# Nanobody variants against a bacterial HIT domain-containing protein

The target was a bacterial HIT domain-containing protein: MNQDCIFCKIIAKQIPGKFIQETDDLIVIADIAPKAPIHYLIIPKKHIKNIQSTTDADQAMLGNILLMAKKLSQDLSGSQEFKLVSNNGASVGQSVFHLHVHFLAGKNLHFQV

The starting nanobody, numbered sequentially along its chain, was: EVQLVESGGGLVQPGRSLTLSCAASGFTSRFYAMGWYRQAPGKQRELVAAIDGGDTDYADSVKGRFTISRDNAKNSIYLQMNSLRPEDTALYYCARLRSPIGPDLEPVWGQGTQVTVSS

In silico complex, binder last:
Amino acid sequence: MNQDCIFCKIIAKQIPGKFIQETDDLIVIADIAPKAPIHYLIIPKKHIKNIQSTTDADQAMLGNILLMAKKLSQDLSGSQEFKLVSNNGASVGQSVFHLHVHFLAGKNLHFQV
Amino acid sequence: EVQLVESGGGLVQPGRSLTLSCAASGFTSRFYAMGWYRQAPGKQRELVAAIDGGDTDYADSVKGRFTISRDNAKNSIYLQMNSLRPEDTALYYCARLRSPIGPDLEPVWGQGTQVTVSS
């Protein structure tokens, strides 16, 4: 656990978060400045800086992130379509150095790949 | 009030060093990702270095030459710039990066400090 990491503190219940889901290896919280009508963060409990820092031992946890996105989509009212975005580096928009994946859903998702 | 105040810029010769400082007030910088950005005339602002907890991230163009650090007791971050080149000439900004889960939803920027590397 990283004492200065805000996600680690939320995982340890040292500061509040708006939990949507929690499993043995993940949490899902709401982003309080949503970029879409639904904006969740899927966050591994293990402190890993970014995808570049993962190893093959992380395979199950990484797969569980995608399966969590499936579960979240099933709870959507209306369209069950979504985008996943992972920013892996500060230069591409990562602002917390603890791996997390944005789950974005609802109408008018405007950015392109 | 939340403020970031940069200092330490100046005119230096190529190959020399500078240390930039950023004093934060109105918040505890330890709990945020903090960064140095730079903007040369006619160019977009670009990341130079960022720090969050014990983790750092650097632009490829500065790796091995620049070091970001944080002094939590002084509520300050620093940029040690070694082996300076003319292309490092820019206005350097300190920033508090957006928090995705707190009330601090937008990045906060300092006023900038000018670094000019010239013979």

All structures and binding outcomes here were predictions, with no measurements behind them.

## D52I/R98W/I101L

The first variant replaced three binder residues. In CDR2, D52 lay against target F97 and hydrogen-bonded to its backbone. In CDR3, R98 formed a salt bridge with target D31 and hydrogen bonds with A33 and S95, while I101 touched target I6 and I10.

The calculation disfavored the variant, so the starting design remained the running best. No reliable pose emerged. Isoleucine could not make aspartate's side-chain hydrogen bond, which may have contributed.

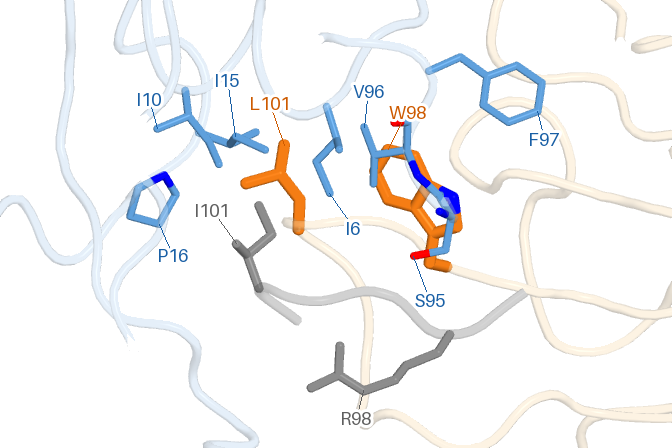
R98W/I101L is overlaid on the earlier pose near target I6, I10 and S95, with old side chains gray, new ones orange and target residues blue. Dashes in these pictures mark polar contacts in a single prediction; the text follows the consensus of the predictions, so the two can differ.

## R98L/L105W

Next, leucine replaced R98, the partner of target D31, and tryptophan replaced CDR3's L105, which rested on target I32 and A33.

This pair came out behind in the prediction and was dropped. Its placement was uncertain, leaving no new contacts to read. Perhaps these hydrophobic side chains were the wrong shape for the loop.

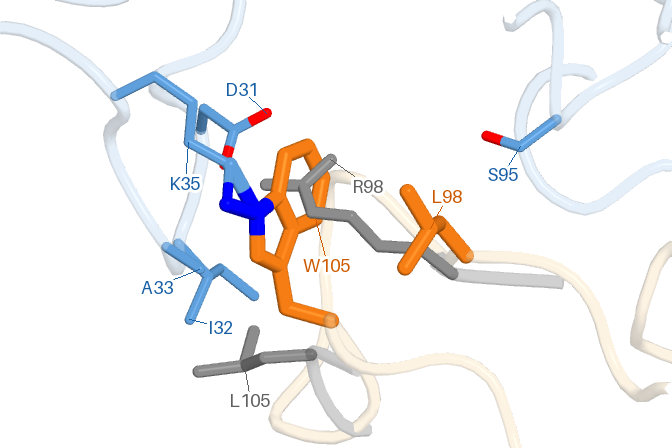
R98L/L105W is shown with target D31, I32, A33, K35 and S95.

## F31W/D52F/I101W

Here each binder loop received a larger, aromatic residue. F31 in CDR1 had leaned on target K9, D52 had bonded to the backbone of target F97, and I101 had met target I6 and I10.

The result was a poorer predicted binder, with no dependable pose. Crowding was one plausible cause, and the loss of D52's hydrogen bond another.

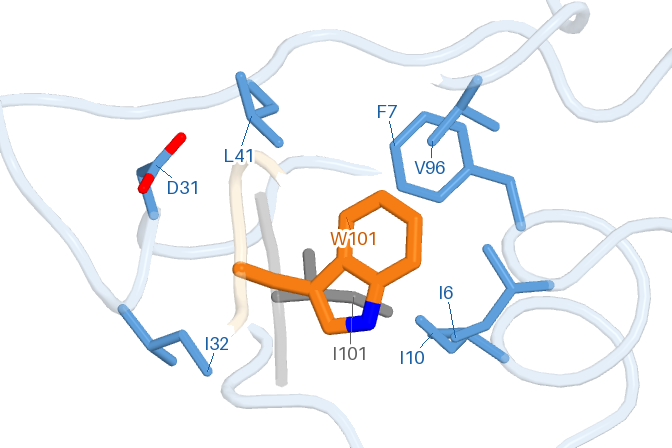
I101W appears among target I6, F7, I10, L41 and V96.

## T56Q/S99T

Both replacements kept a polar side chain. T56 in CDR2 had hydrogen-bonded through its backbone to target K49, and S99 in CDR3 had only grazed target I6.

The prediction was essentially level, and the starting design stayed. Q56 kept the bond, as expected for one made by the main chain. T99 settled against target I6, while binder P100 lost contact with target V96, so gain and loss may have cancelled.

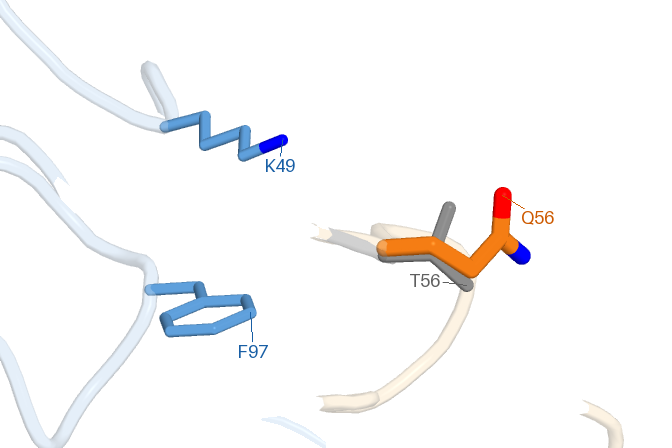
T56Q is shown beside target K49 and F97.

## F31V/D57Y

Binder F31, lying against target K9, shrank to valine. Tyrosine replaced D57 in CDR2, which had touched target A90 and F97 and hydrogen-bonded to the A90 backbone.

Together they were predicted to destabilize the complex, and the binder could not be placed with confidence. Valine offered less packing surface, and tyrosine probably could not reproduce the short aspartate's bond, so either might have been responsible.

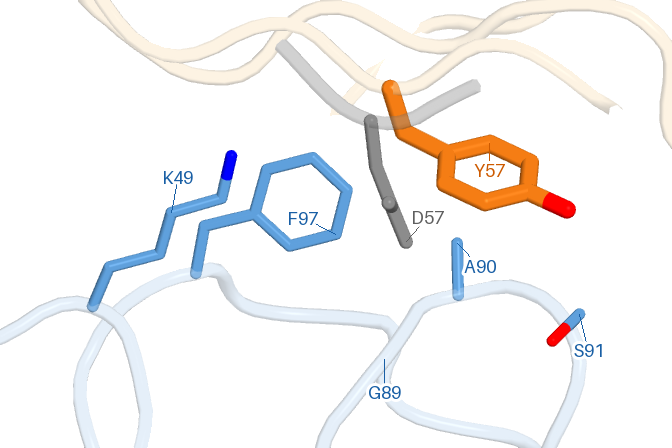
D57Y is drawn with target G89, A90, S91 and F97.

## I51Y/D57L

Within CDR2, tyrosine replaced I51, which had only brushed target F97, and leucine replaced D57, the hydrogen-bond partner of target A90.

The variant came out behind the running best in the prediction and gave no trustworthy pose. Leucine roughly matched aspartate in size but could not accept a side-chain hydrogen bond. That suggested a need for polarity at position 57, although I51Y could also have done the damage.

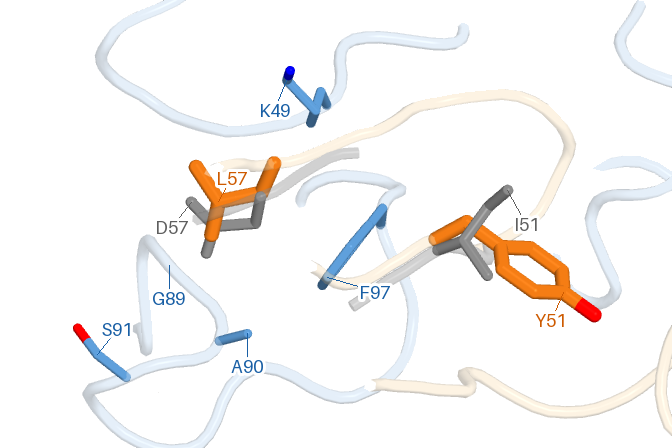
I51Y/D57L appears near target K49, A90 and F97.

## A33Y/G102L

Two small binder residues grew. A33 in CDR1 had made marginal contact with target S95, as had G102 in CDR3 with target I32.

The pair was disfavored by the calculation and set aside. No convincing bound structure was available to explain why, though tyrosine may have needed more room than the alanine's site offered.

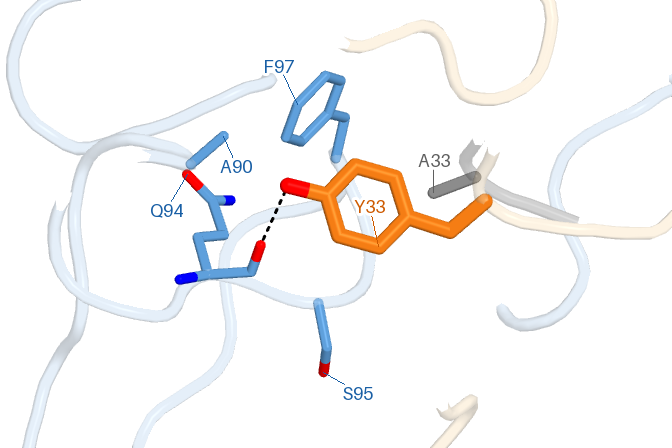
Binder A33Y is shown with target A90, Q94, S95 and F97.

## L97M/G102L

G102L, at the fringe of target I32, was now paired with methionine in place of CDR3's L97, which had rested against target S95.

This variant came out ahead in the prediction and became the running best. M97 still met target S95 and L102 still only skimmed target I32, so the contacts did not explain the gain. Leucine was evidently acceptable at 102 in this setting, which cast suspicion on A33Y in the previous variant.

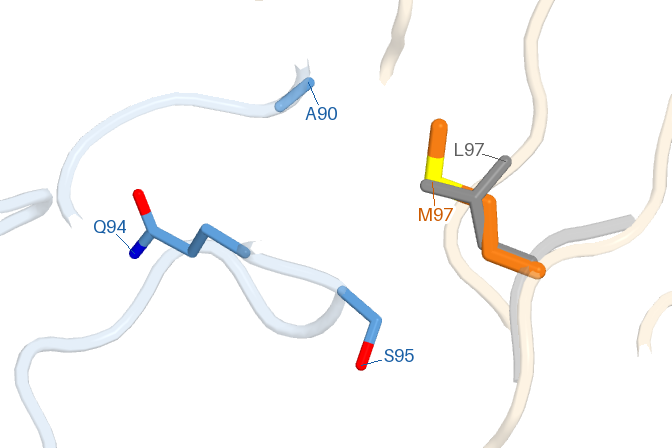
L97M is drawn beside target A90, Q94 and S95.

## D55E/R98P/I101V

In the new running best, CDR2's D55 hydrogen-bonded to target H47 and touched K49 and F97. Binder R98 bridged to target D31 but also sat near the positive K35, and binder I101 met target I6 and I10. All three were replaced.

The calculation favored the combination, and it was carried forward. E55 kept the aspartate's contacts, V101 added target F7, and the backbone of binder G53 gained a hydrogen bond to target N2. P98 retained a backbone bond to target S95 while giving up the salt bridge and the bond to target A33.

The salt bridge was therefore dispensable here. Relief of charge repulsion, a stiffer loop or a neater fit for valine might have compensated.

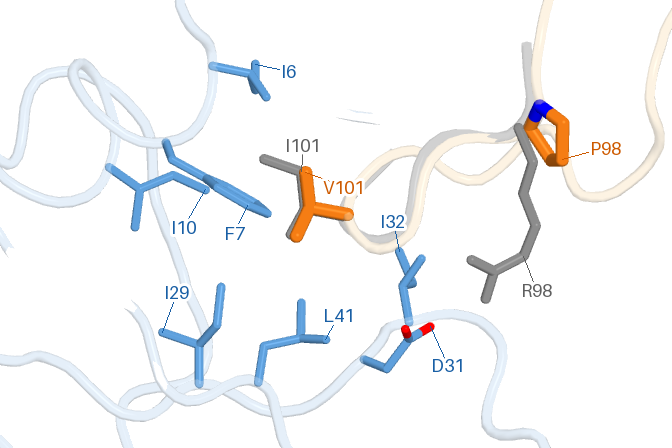
R98P/I101V is shown with target I6, F7, I10, D31 and I32.

## T28I/P107E

Isoleucine replaced T28 in CDR1, and glutamate replaced P107 in CDR3. Neither old residue had held a steady contact with the target.

The variant was a far better predicted binder and became the running best. The new residues made no lasting contacts either. Elsewhere, binder F31 gained target C5 and I15, while M97 lost its packing against target S95, and P100 against target F7. An indirect effect on loop shape or charge seemed likely, but neither replacement could be credited alone.

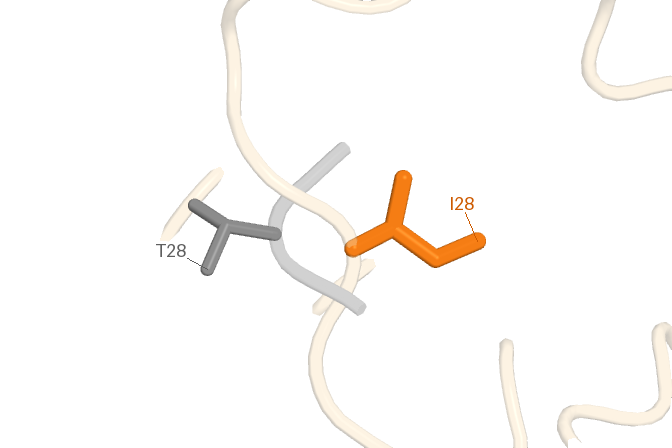
T28I is shown with no target residue close enough to draw.

## Y32Q/D104G

These replacements also involved residues without steady target contacts, Y32 in CDR1 and D104 in CDR3.

The prediction put the variant behind the running best. Q32 and G104 stayed clear of the target, but CDR3 contacts shifted: M97, L102 and P103 engaged target S95, I6 and I32 respectively, and L105 left target A33. The added contacts brought no net benefit, perhaps because the original residues had helped support the loops.

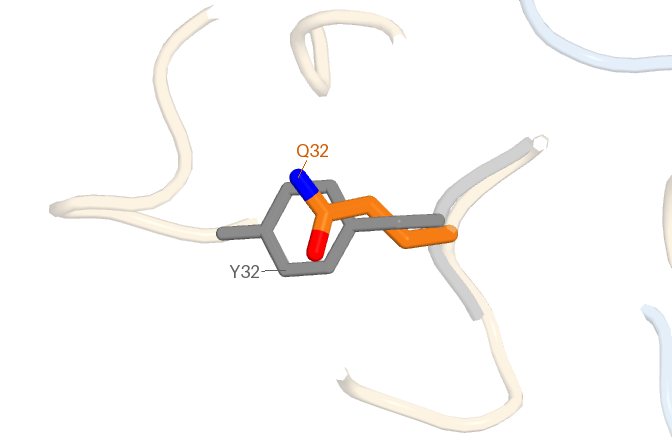
Y32Q appears without any target residue in drawing range.

## G53L/P98N

Leucine replaced G53 in CDR2, whose backbone had bonded to target N2. Asparagine replaced binder P98, by now only lightly touching target S95.

The calculation strongly disfavored this pair. L53 lay against target D4 and C5, and the bond to N2 was gone. Binder F31 lost those same two partners, and E55 lost target K49, although N98 made a backbone bond to target S95. Leucine may have displaced F31, while removing proline may have loosened CDR3.

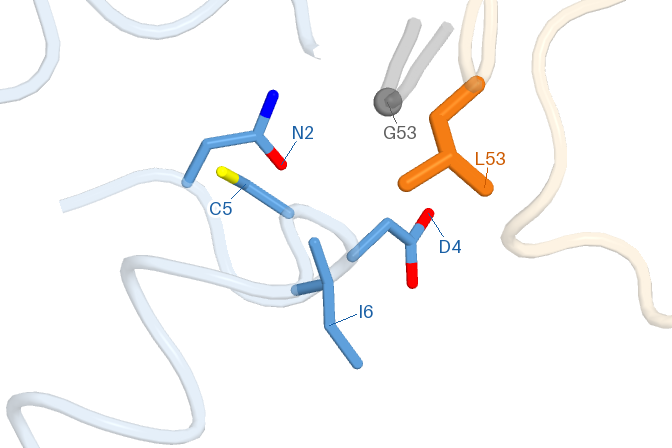
G53L is drawn with target N2, D4, C5 and I6.

## R30N/D57F/P98S

R30 in CDR1 had formed a salt bridge with target D4 while lying near the like-charged K9. It was replaced along with D57, bonded to the backbone of target A90, and P98, at the edge of target S95.

This was a much poorer predicted binder, for which no reliable pose was found. Removing polar anchors from two loops was a plausible reason, consistent with the earlier results at position 57.

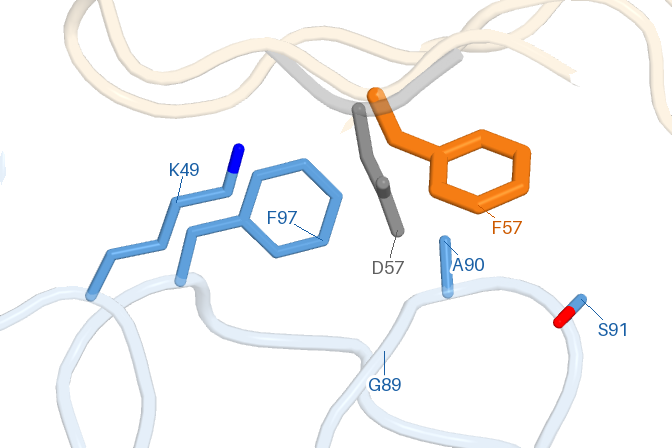
D57F is shown near target K49, A90, S91 and F97.

## D104G/E106H

This variant removed two acidic side chains from CDR3, neither in steady contact with the target.

It was predicted to destabilize the complex and was not kept. G104 and H106 found no stable partners, while M97 regained target S95 and P100 regained target F7, which did not account for the decline. D104G had now appeared in two disfavored variants, hinting at a cost from added flexibility or lost negative charge.

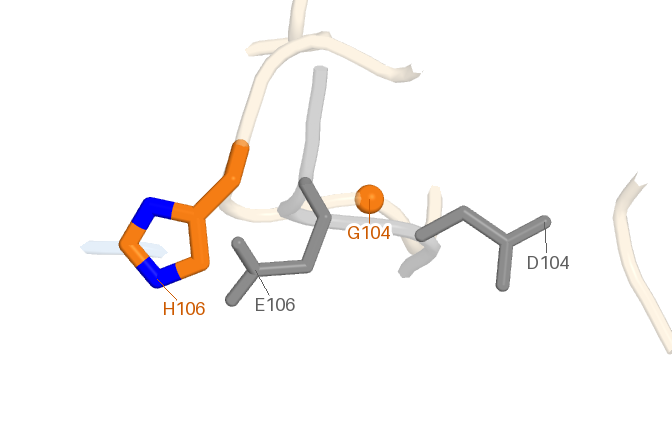
D104G/E106H is shown with no target residue near enough to include.

## P98G/L105G

Glycine replaced two CDR3 residues: P98, which had grazed target S95, and L105, which had rested on target A33.

The calculation found little difference, so the running best stood. G105 lost the contact, but G98 made a backbone bond to target S95, and M97, P100 and P103 picked up target S95, F7 and I32 respectively. The loop apparently compensated, suggesting that neither proline's rigidity nor the leucine was essential.

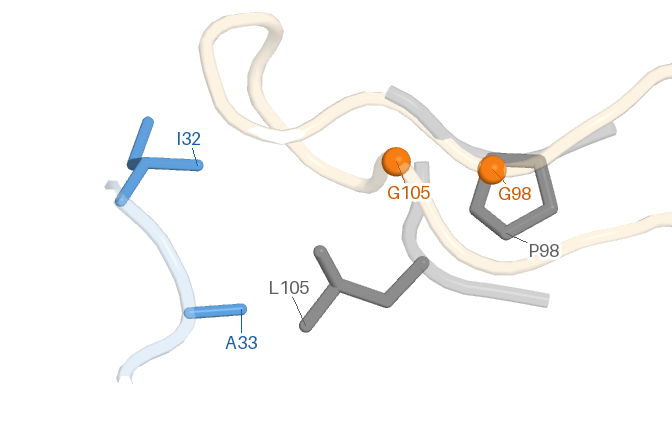
P98G/L105G appears beside target I32 and A33.

## R30I/G53L/V101L

Aliphatic side chains went into all three binder loops. R30 had paired with target D4, G53 had bonded to target N2, and V101 had nestled among target I6, F7 and I10.

The variant fell far behind in the prediction, and its binding mode was unresolved. It shared G53L with one strongly disfavored variant and the loss of R30 with another, making both suspects. The larger residue at 101 could also have contributed.

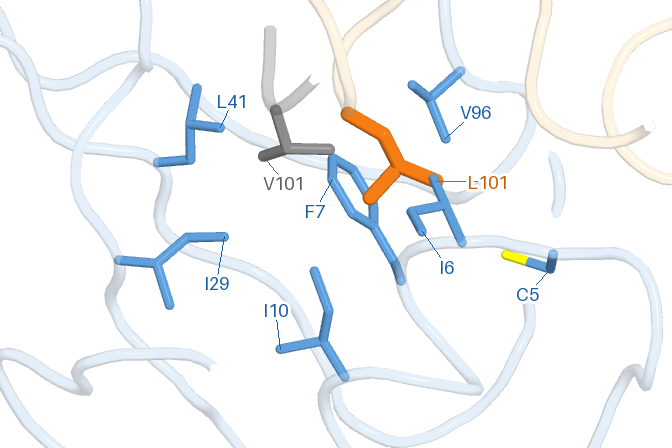
V101L is overlaid on the earlier pose among target I6, F7, I10 and L41.

## A50T/S99K

Threonine replaced A50 in CDR2, which had sat against target F97. Lysine replaced S99 in CDR3, which had made glancing contacts with target I32, S95 and V96.

The pair was predicted to destabilize the complex greatly and yielded no credible pose. A branched residue may have crowded target F97, or a long, charged lysine may have suited its partly hydrophobic surroundings poorly.

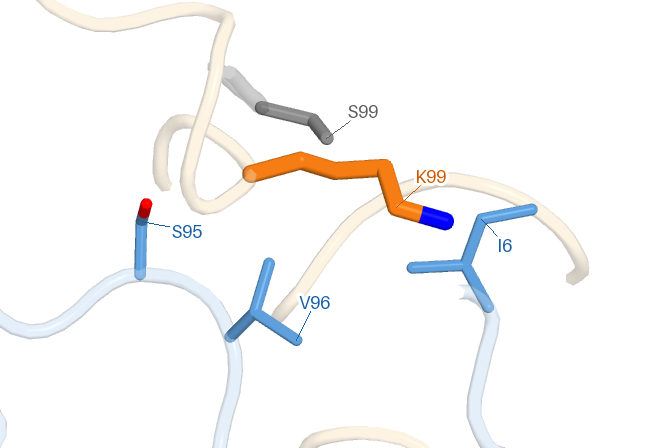
S99K is overlaid on the earlier pose near target I6, S95 and V96.

## The final design and what the predictions favored

The overall best carried T28I/D55E/L97M/R98P/I101V/G102L/P107E. It was a far better predicted binder than the start, with a confidently modelled interface.

Its sequence was: EVQLVESGGGLVQPGRSLTLSCAASGFISRFYAMGWYRQAPGKQRELVAAIDGGETDYADSVKGRFTISRDNAKNSIYLQMNSLRPEDTALYYCARMPSPVLPDLEEVWGQGTQVTVSS

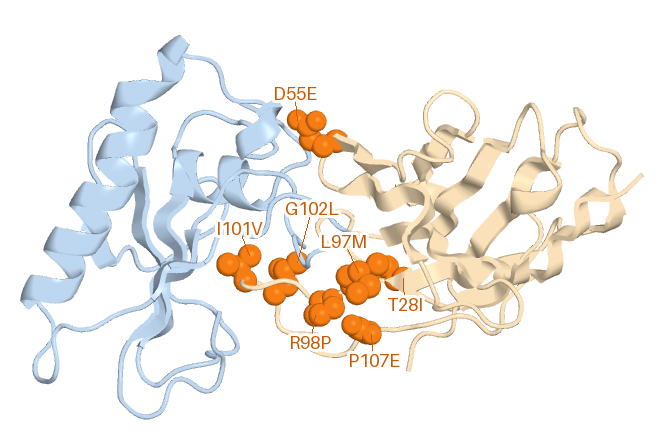
The whole final complex is shown with the target pale blue, the binder pale orange and side chains that differ from the start as orange spheres.

In CDR1, the predictions favored a positive R30 opposite target D4 and an aromatic F31 against target D4, C5, I6, K9 and I15. In CDR2, they favored a small A50 and acidic D52, E55 and D57 around target F97, with the acids hydrogen-bonding to the F97 backbone, H47 and the A90 backbone respectively. The backbones of binder G53 and T56 held target N2 and K49, and framework L47 covered target A90 and S91.

In CDR3, compact hydrophobic residues carried the modelled interface. P100 bonded backbone to backbone with target I32 and touched L41 and V96, while V101 met target I6, F7 and I10. Binder positions 98 and 105 tolerated glycine together. The largest predicted gain came with I28 and E107, both outside the contact surface.

Because replacements always came in groups, the warnings remained inferences. The predictions argued against hydrophobic residues at binder positions 52 and 57, extra bulk at 33, 50, 53 and 101, lysine at 99, glycine at 104, and giving up R30. Overall, they favored preserving the polar anchors of CDR1 and CDR2 and keeping the hydrophobic tip of CDR3 compact.